An exposed protein surface that mixes charged and apolar side chains poses a double problem: a partner must cover the greasy parts while compensating any polar group it takes out of water. The target here, an Activator of Hsp90 ATPase homologue 1/2-like C-terminal domain-containing protein from Pseudomonadota, presented such a surface.

Target sequence: MSSLLHSVKVRRLIKANRKRVFAAFSNAEALAQWFSPSVDIAIDVQVFEFVPKGQFRVRYTMPDGNQPIVGGVYEVIDEPNQIVFTWVWEAPDPHADIPTRVFVEFIDRGEETEVLLTHDKLPKEACERHIAGWESTFDRIVLYLSATEARP

Starting 72-residue minibinder: SDEDRAILSALDNELQLAPALGDFAAFERLAAEYLERFPDVKGNIYVDSINYEIEHYEPRKARAESGPIYLP

A model of the two together, with the target as the first chain:
């Protein structure tokens, strides 16, 4: 039974210090700018309580008009080192109501940050979807932080 | 060397930005330059990052050309 659950990892070396990278995850307005795998997917951050035991809920609007919803609970907020949260799709998503967990580690590399994302408790058949989604989403944060580098 | 690290840092940045902007031709040119100039370099955070990007490039290109958009 439990041997059907898997873990996937995605990593990126980001050209920003940990304070800037962590802030991109800890701010609803920032998430609304980058937290999807494509610019063609609209992001609606409906609930965002960025505290331990706080809830979040995000509705996406896909190009075909579908609006999948994901939500979860923040289990750990260890600024600027780590965020841990549950990640549960709502019905009718093909993987709805499966309680998964995401670990985001921010490793200090001086003026850069190594971001390591581990997505745990995934069914085997969901692993490729979530790797692809996180990789594309990480392209979005790279562009977002590159565009905001020169802000006064 | 400091000069090599600066070059590798710039290559890593461009190699990340190019596919994020859909410019796969630029990625391929830059990756070829990297492989020619820095064969067998190890233990450098930029080298590790570039090698990761090269290793994962083909699935990203294939998805961008005709694949579905996946939510994580």
């Amino acid at each position: 039974m439990s041997s059907l659950l898997h873990s996937v990892k995605v990593r990126r070396l980001i050209k920003a210090n940990r304070k800037r990278v962590f802030a991109a995850f800890s701010n609803a307005e920032a998430l609304a700018q980058w937290f999807s795998p494509s610019v063609d997917i609209a992001i609606d951050v409906q609930v965002f309580e960025f505290v331990p035991k706080g809830q979040f809920r995000v509705r996406y609007t896909m190009p075909d008009g579908n609006q999948p919803i994901v939500g979860g609970v923040y289990e750990v907020i260890d600024e600027p080192n780590q965020i841990v949260f549950t990640w549960v799709w709502e019905a009718p998503d093909p993987h709805a109501d499966i309680p998964t967990r995401v670990f985001v580690e921010f490793i200090d590399r001086g003026e850069e940050t190594e971001v390591l994302l581990t997505h745990d408790k995934l069914p085997k058949e969901a692993c490729e979807r979530h790797i692809a989604g996180w990789e594309s989403t990480f392209d979005r944060i790279v562009l977002y932080l590159s565009a905001t580098e020169a802000r006064p | 060397s400091d000069e090599d690290r600066a070059i590798l840092s710039a290559l890593d940045n461009e190699l990340q930005l190019a596919p994020a902007l859909g410019d796969f031709a630029a990625f391929e040119r830059l990756a070829a330059e990297y492989l020619e100039r820095f064969p067998d370099v190890k233990g450098n955070i930029y080298v590790d990052s570039i090698n990761y990007e090269i290793e994962h490039y083909e699935p990203r290109k294939a998805r961008a050309e005709s694949g579905p958009i996946y939510l994580p």

The binder met the target through its first and third helices and its C-terminal tail. Each design was made from the best so far, called the reference, and all edits were to the binder. Structures and binding effects alike were model predictions, and experiments might show otherwise.

## Design 1: helices and tail

The edits were p.Glu36Lys, p.His56Arg and p.Ile69Leu. Glu36, in helix 2, had no steady contact; His56, in helix 3, grazed target Glu135; Ile69, in the tail, lay against target Pro37 and Ser38. The complex was predicted to form more readily, and this design became the reference. Arg56 made a salt bridge with Glu135, Leu69 touched target Ser38, Ile41 and Pro63, and binder Leu71 also reached Ile41. Lys36 remained uninvolved. Charge pairing or repacking could have helped.

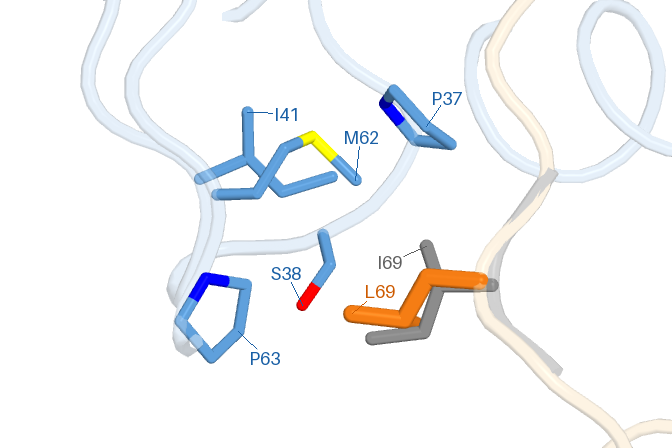
The p.Ile69Leu edit beside target Pro37, Ser38, Ile41 and Pro63, with the old side chain gray, the new one orange and target residues blue. In every panel, a dashed line is a polar contact in that particular model; the discussion ignores those that don't recur across predictions.

## Design 2: the terminal proline

This design combined p.Ala20Tyr, p.Arg60Lys and p.Pro72Leu. Ala20, in helix 1, touched target Asp139 and Leu143, and Arg60, in helix 3, paired with Asp139. Terminal Pro72 nestled against target Pro37, Gly133 and Trp134, its backbone hydrogen-bonded to Trp87, Trp89 and His130. Predicted binding was far weaker than the reference's. No reliable pose emerged, though losing proline's compact, rigid ring was one plausible cause.

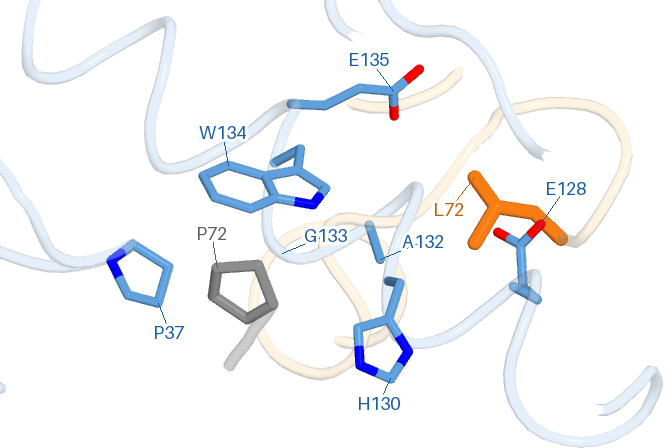
The p.Pro72Leu edit, laid onto the earlier pose, near target Pro37, Gly133 and Trp134.

## Design 3: charge at position 45

The single edit p.Ile45Asp replaced a helix 3 residue resting on target Leu13 and Arg109. Against the reference, it lost on predicted affinity. Asp45 formed a salt bridge with Arg109 but left Leu13, suggesting that an exposed ion pair did not repay the lost apolar packing.

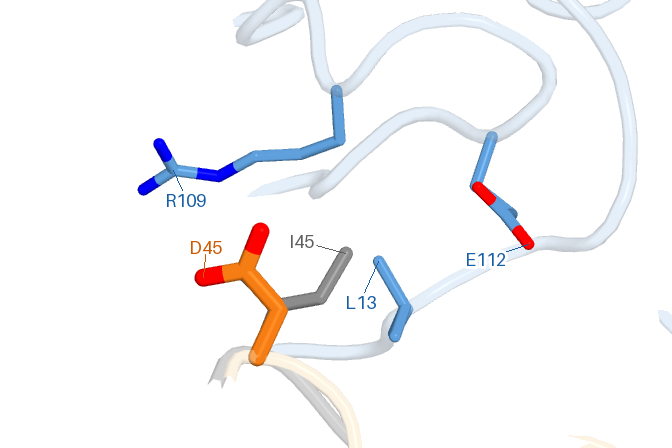
The p.Ile45Asp edit with target Leu13, Arg109 and Glu112.

## Design 4: charge at position 20

With p.Ala20Glu, a carboxylate replaced the methyl group facing target Asp139 and Leu143. Binding was expected to be on par with the reference's, which was retained. Glu20 kept both contacts despite the like charge of Asp139. Binder Gln16 and Leu17 gained target Val142, while the Arg56 salt bridge lapsed, so gains and losses may have cancelled.

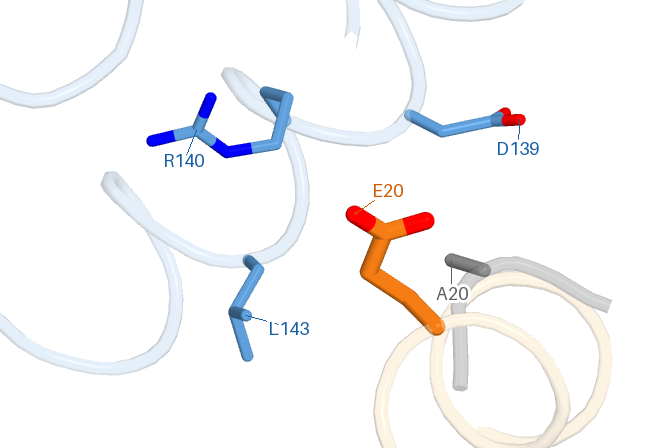
The p.Ala20Glu edit with target Asp139, Arg140 and Leu143.

## Design 5: moving an arginine

The edits were p.Ser9Thr, p.Arg56Val and p.Pro72Arg. Ser9, in helix 1, brushed target Lys15 and Glu112, Arg56 paired with target Glu135, and Pro72 sat against target Trp134. The prediction was a large regression from the reference, with no dependable pose. A long cation probably suited the proline's niche poorly, although an ion pair had also been removed.

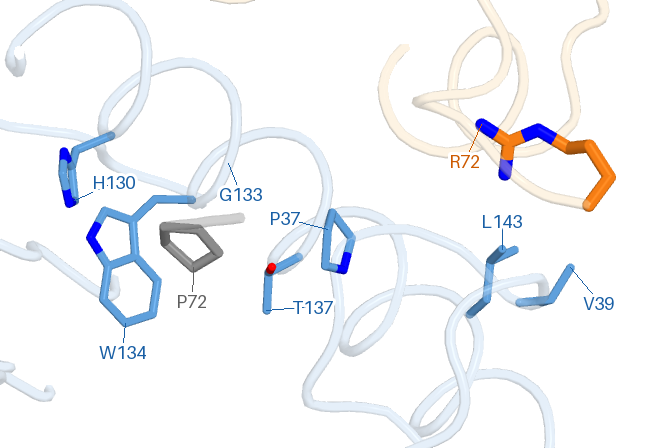
The p.Pro72Arg edit, laid onto the earlier pose, near target Pro37, His130 and Trp134.

## Design 6: redistributing tyrosines

Here p.Asn13Tyr accompanied p.Tyr46Lys and p.Tyr70Asn. Asn13, in helix 1, touched target Lys15; Tyr46, in helix 3, covered target Leu13 and hydrogen-bonded to Glu112; Tyr70, in the tail, lay on target Arg129 and Ala132. Versus the reference, this was predicted to be much the weaker binder. Its placement was uncertain, but removing rings from both helix and tail may have cost too much packing.

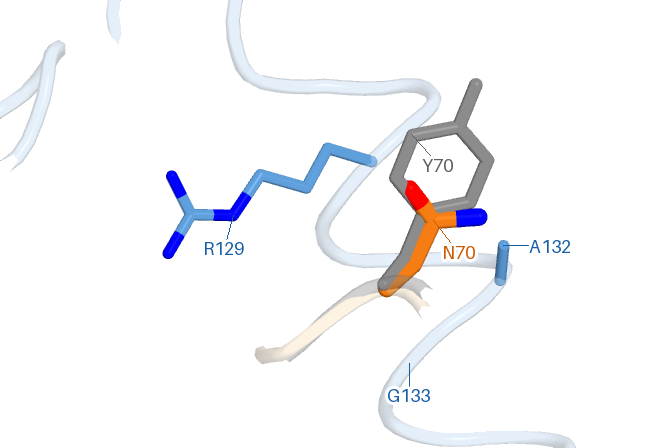
The p.Tyr70Asn edit with target Arg129, Ala132 and Gly133.

## Design 7: ring sizes

The edits p.Tyr46His, p.Leu69Trp and p.Tyr70Ser altered residues lying, respectively, on target Leu13 and Glu112, on Ser38, Ile41 and Pro63, and on Arg129 and Ala132. The complex was predicted to form less readily. His46 preserved the tyrosine's contacts, Trp69 exchanged Pro63 for Pro37, and Ser70 lost Ala132. Altered tail packing was a possible, unisolated cause.

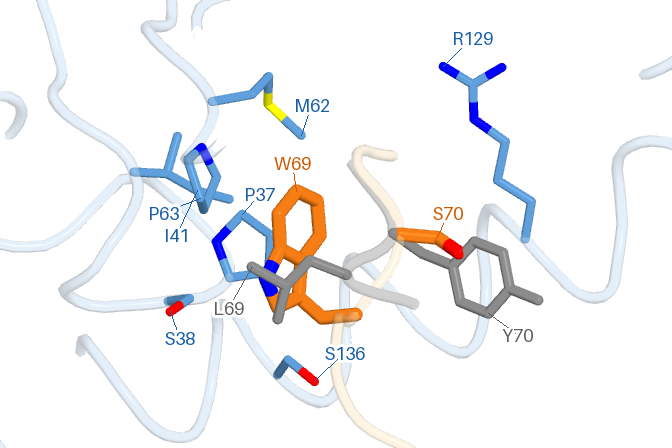
The p.Leu69Trp and p.Tyr70Ser edits near target Pro37, Ser38, Ile41 and Arg129.

## Design 8: aromatics on helix 3

This design carried p.Ile45Trp, p.Asp48Tyr and p.Arg60Trp. Ile45 had covered target Leu13 and Arg109, Asp48 had skimmed target Arg11, and Arg60 had paired with target Asp139. Modelled binding was far weaker than the reference's. Trp45 left Leu13 while reaching target Glu114, and Tyr48 and Trp60 made only glancing contact. Binder Arg56 took up Asp139, but bulk apparently could not replace the original fit.

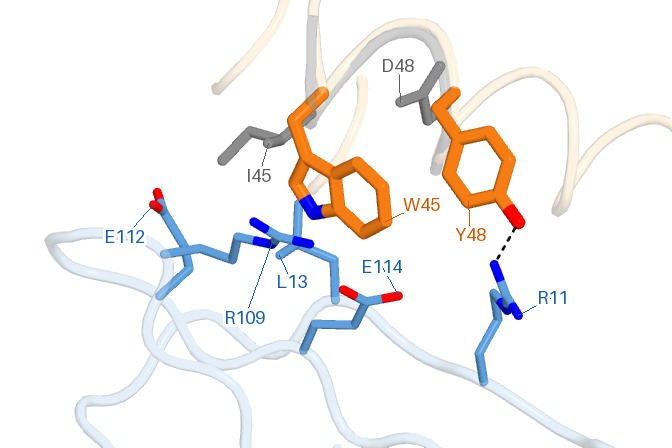
The p.Ile45Trp and p.Asp48Tyr edits near target Arg11, Leu13, Arg109 and Glu114.

## Design 9: apolar residues on helix 3

The edits were p.Ser49Ala, p.Glu53Leu and p.Arg60Ala. Ser49 touched target Leu13, while Glu53 and Arg60 formed salt bridges with target Arg12 and Asp139, respectively. Against the reference, the design lost heavily on predicted affinity. It could not be placed with confidence; stripping the helix of complementary charges was a likely contributor.

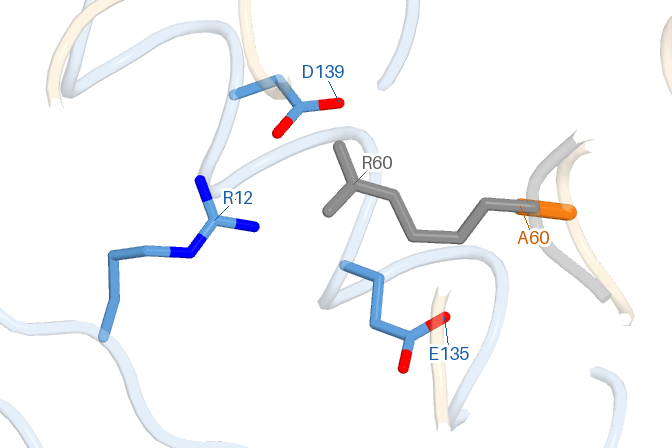
The p.Arg60Ala edit, laid onto the earlier pose, with target Arg12, Glu135 and Asp139.

## Design 10: the helix 1 proline

The lone edit p.Pro19Phe changed a residue without steady target contact. Binding was expected to be stronger, and this became the reference. Phe19 only grazed target Asp139, but binder Ser9, Gln16 and Tyr52 gained hydrogen bonds to target Glu112, Arg12 and Glu135, respectively, with Tyr52 leaving Arg11. Because proline lacks a backbone amide hydrogen, its removal may have let the helix seat better.

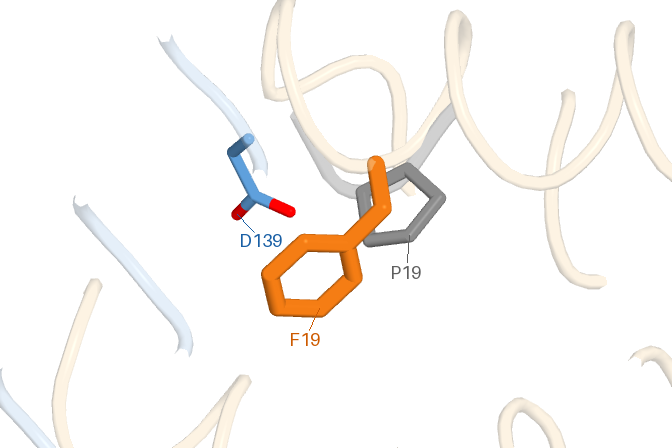
The p.Pro19Phe edit beside target Asp139.

## Design 11: acids in the tail

Here p.Leu17Tyr joined p.Tyr70Glu and p.Pro72Asp. Leu17, in helix 1, lightly touched target Val142, Leu143 and Ser146; Tyr70 and Pro72 held the tail against target Arg129 and Trp134. The predicted result was a steep regression, and no trustworthy pose was found. Carboxylates are costly to dehydrate, which may have disfavored tucking in the tail.

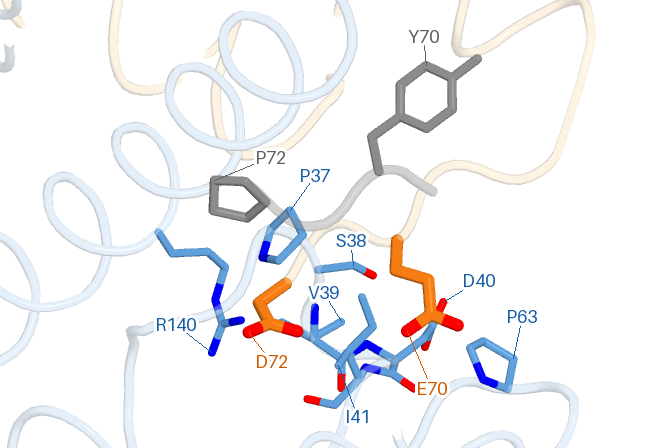
The p.Pro72Asp and p.Tyr70Glu edits, laid onto the earlier pose, near target Pro37, Ser38 and Asp40.

## Design 12: a ring at position 69

The edit p.Leu69Phe enlarged the residue on target Ser38, Ile41 and Pro63. The design was predicted to be an equally good binder, and the reference stood. Phe69 kept the same partners, suggesting a patch that accepted extra apolar bulk without rewarding it.

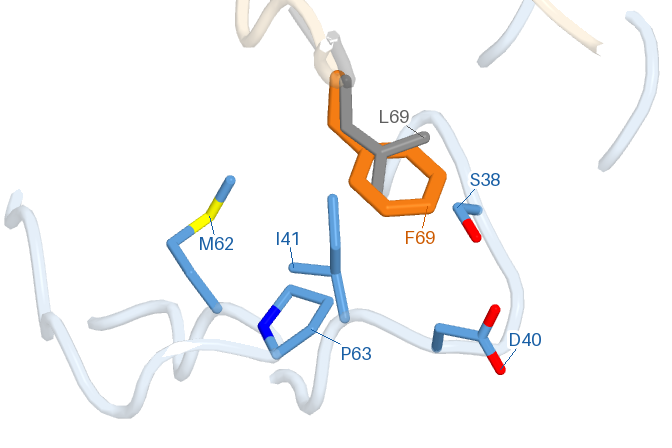
The p.Leu69Phe edit with target Ser38, Ile41 and Pro63.

## Design 13: proline at position 71

The edits were p.Ala20Phe, p.Arg60Ala and p.Leu71Pro. Ala20 faced target Asp139 and Leu143, and Arg60 now bridged target Glu135 and Asp139. Leu71 sat among target Pro37, Ile41, Tyr60, Met62, Pro68 and Trp89. The complex was predicted to form far less readily. Phe20 kept its partners, but Ala60 lost its own, and Pro71 missed Pro37 and Pro68. Lost ion pairs and an underfilled pocket were both plausible causes.

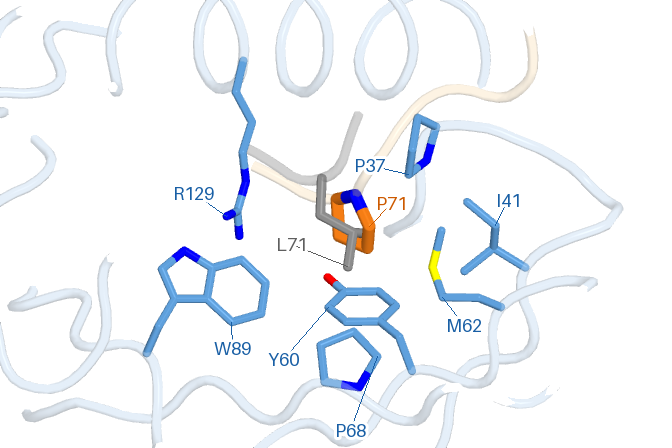
The p.Leu71Pro edit among target Pro37, Tyr60, Met62, Pro68 and Trp89.

## Design 14: positions 16, 19 and 46

This design combined p.Gln16Trp, p.Phe19Gln and p.Tyr46Ile. Gln16, in helix 1, hydrogen-bonded to target Arg12 and the Leu13 backbone; Phe19 skimmed target Asp139; Tyr46 bonded to target Glu112. Predicted binding fell far below the reference's. Without a credible pose, the loss of well-placed hydrogen bonds remained only a possible explanation.

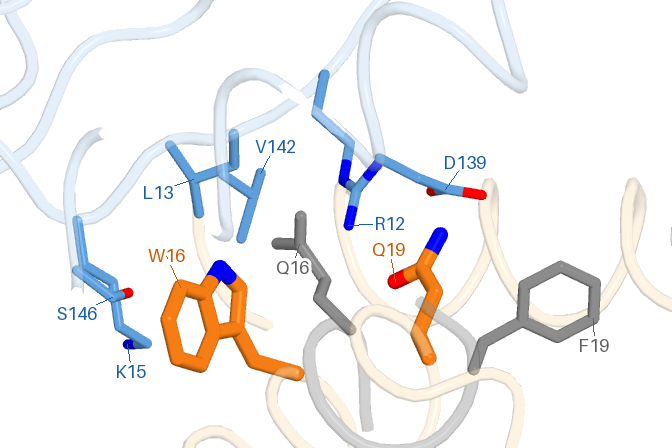
The p.Gln16Trp and p.Phe19Gln edits near target Arg12, Leu13 and Asp139.

## Design 15: positions 9, 53 and 70

The edits were p.Ser9Ala, p.Glu53Ile and p.Tyr70Asp. Ser9 hydrogen-bonded to target Glu112, Glu53 no longer had a steady partner, and Tyr70 covered target Arg129 and Ala132. Against the reference, the design lost on predicted affinity. Ala9 lost contact, Ile53 brushed target Arg12, and Asp70 left Ala132 without forming a salt bridge to Arg129. That arginine may have been better served by a ring's flat face.

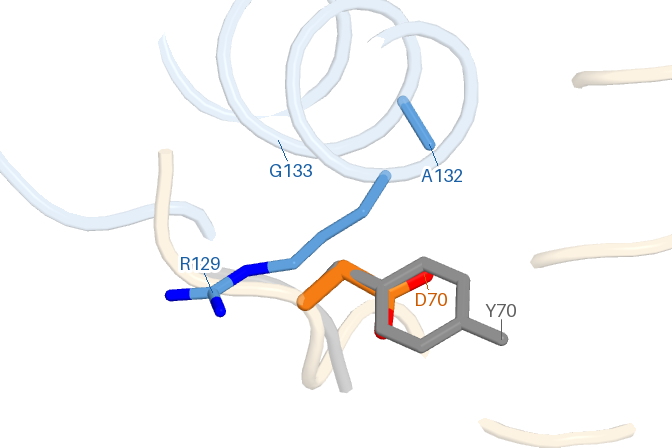
The p.Tyr70Asp edit with target Arg129, Ala132 and Gly133.

## Design 16: positions 9, 62 and 69

Here p.Ser9Ala came with p.Ala62Arg and p.Leu69Ile. Ser9 bonded to target Glu112, Ala62 in helix 3 had no steady contact, and Leu69 touched target Ser38, Ile41 and Pro63. Expected binding matched the reference's, which was kept. Neither Ala9 nor Arg62 engaged the target, and Ile69 returned to Pro37 and Ser38. The serine's hydrogen bond and the choice of leucine thus both seemed dispensable.

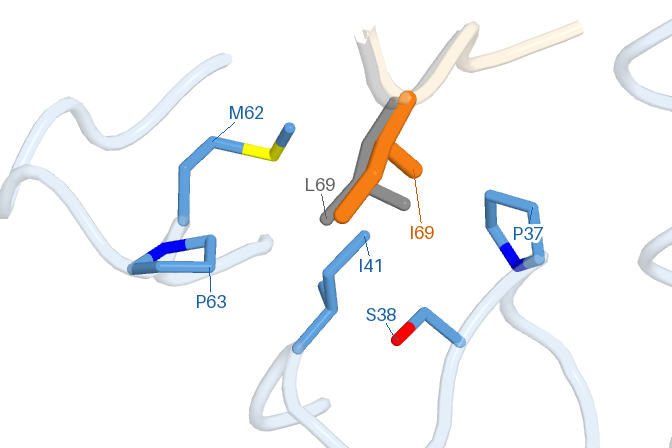
The p.Leu69Ile edit with target Pro37, Ser38, Ile41 and Pro63.

## Design 17: positions 19, 46 and 71

The edits were p.Phe19His, p.Tyr46Arg and p.Leu71Met. Phe19 grazed target Asp139, Tyr46 engaged target Leu13 and Glu112, and Leu71 filled the pocket by target Trp89. The model predicted a large regression. His19 hydrogen-bonded to Asp139 and Arg46 paired with Glu112, but Arg46 abandoned Leu13 and Met71 missed target Ile41 and Pro68. New polar contacts again appeared a poor trade for apolar packing.

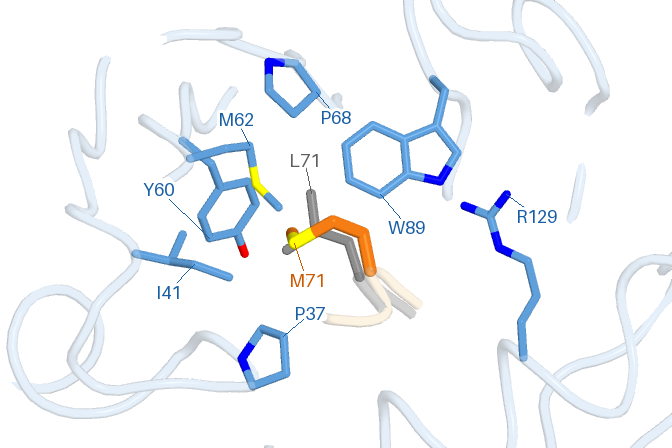
The p.Leu71Met edit among target Ile41, Tyr60, Met62, Pro68 and Trp89.

## Design 18: positions 33, 39 and 52

This design carried p.Glu33Tyr, p.Pro39Gly and p.Tyr52His. Glu33 in helix 2 and Pro39 in the following loop lacked steady contacts; Tyr52, in helix 3, hydrogen-bonded to target Glu135. It was predicted to be the stronger binder and became the reference. Tyr33 and Gly39 stayed off the interface, and His52 merely brushed target Arg11, so the contacts did not explain the gain.

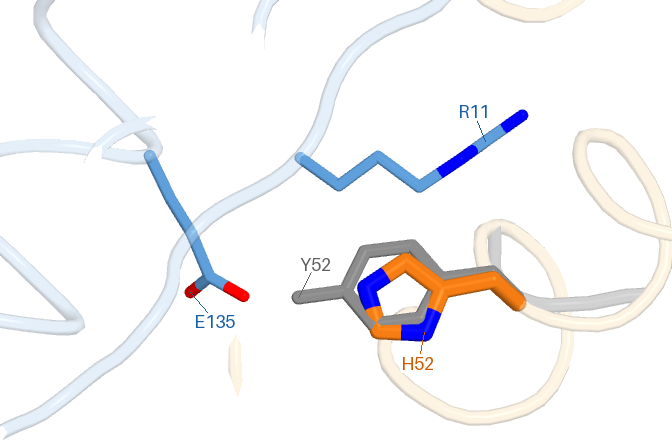
The p.Tyr52His edit with target Arg11 and Glu135.

## Design 19: positions 9, 60 and 70

The edits were p.Ser9Phe, p.Arg60Val and p.Tyr70Phe. Ser9 hydrogen-bonded to target Lys15 and Glu112, Arg60 bridged target Glu135 and Asp139, and Tyr70 lay on target Arg129. The complex was predicted to form far less readily. Phe9 touched the serine's partners without hydrogen bonding, Phe70 covered Arg129 and Ala132, and Val60 lost contact. Binder Gln16 also released target Arg12 and Val142. The missing arginine was the leading suspect, though not isolated.

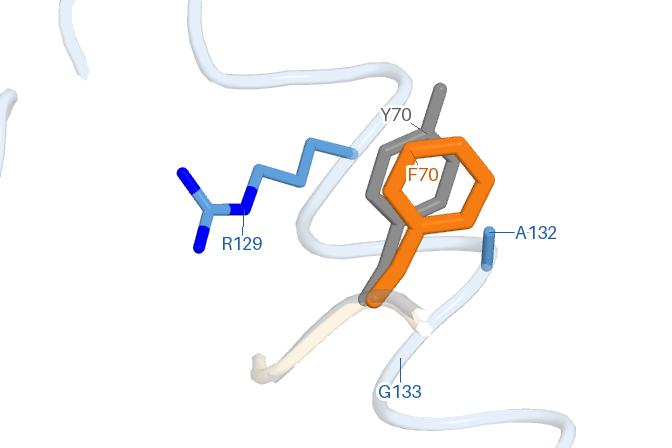
The p.Tyr70Phe edit with target Arg129, Ala132 and Gly133.

## What the predictions favored

Design 18 was the best overall, with a confidently modelled interface and predicted binding far stronger than the starting binder's. It carried p.Pro19Phe, p.Glu33Tyr, p.Glu36Lys, p.Pro39Gly, p.Tyr52His, p.His56Arg and p.Ile69Leu.

Final sequence: SDEDRAILSALDNELQLAFALGDFAAFERLAAYYLKRFGDVKGNIYVDSINHEIERYEPRKARAESGPLYLP

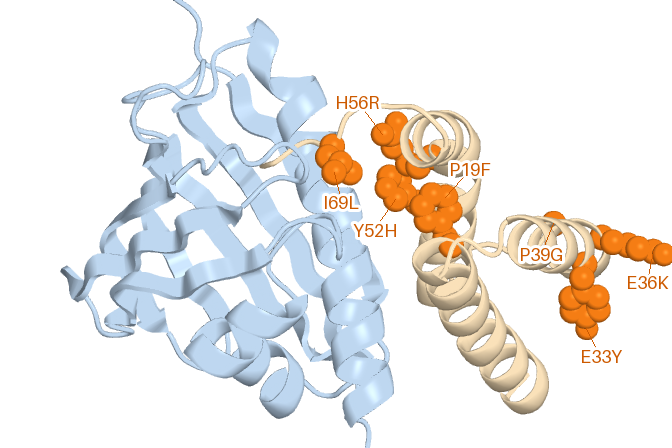
The final complex, with the target pale blue, the binder pale orange and side chains that differ from the start as orange spheres.

The predictions favored a binder tail with Leu71 in the apolar pocket around target Tyr60, Met62 and Trp89, compact Pro72 against target Trp134, and a ring at position 70 over target Arg129. Position 69 accepted isoleucine, leucine or phenylalanine. On helix 3, they favored Ile45 and Tyr46 covering target Leu13, and arginines at 56 and 60 facing target Glu135 and Asp139. Helix 1 fared best with Gln16 bonding to target Arg12 and Leu13, and phenylalanine instead of proline at 19.

Every design replacing binder Arg60 or Pro72 fared far worse in prediction, although always alongside other edits. Beyond those replacements, the changes to avoid were charges in the tail and salt bridges bought by uncovering target Leu13.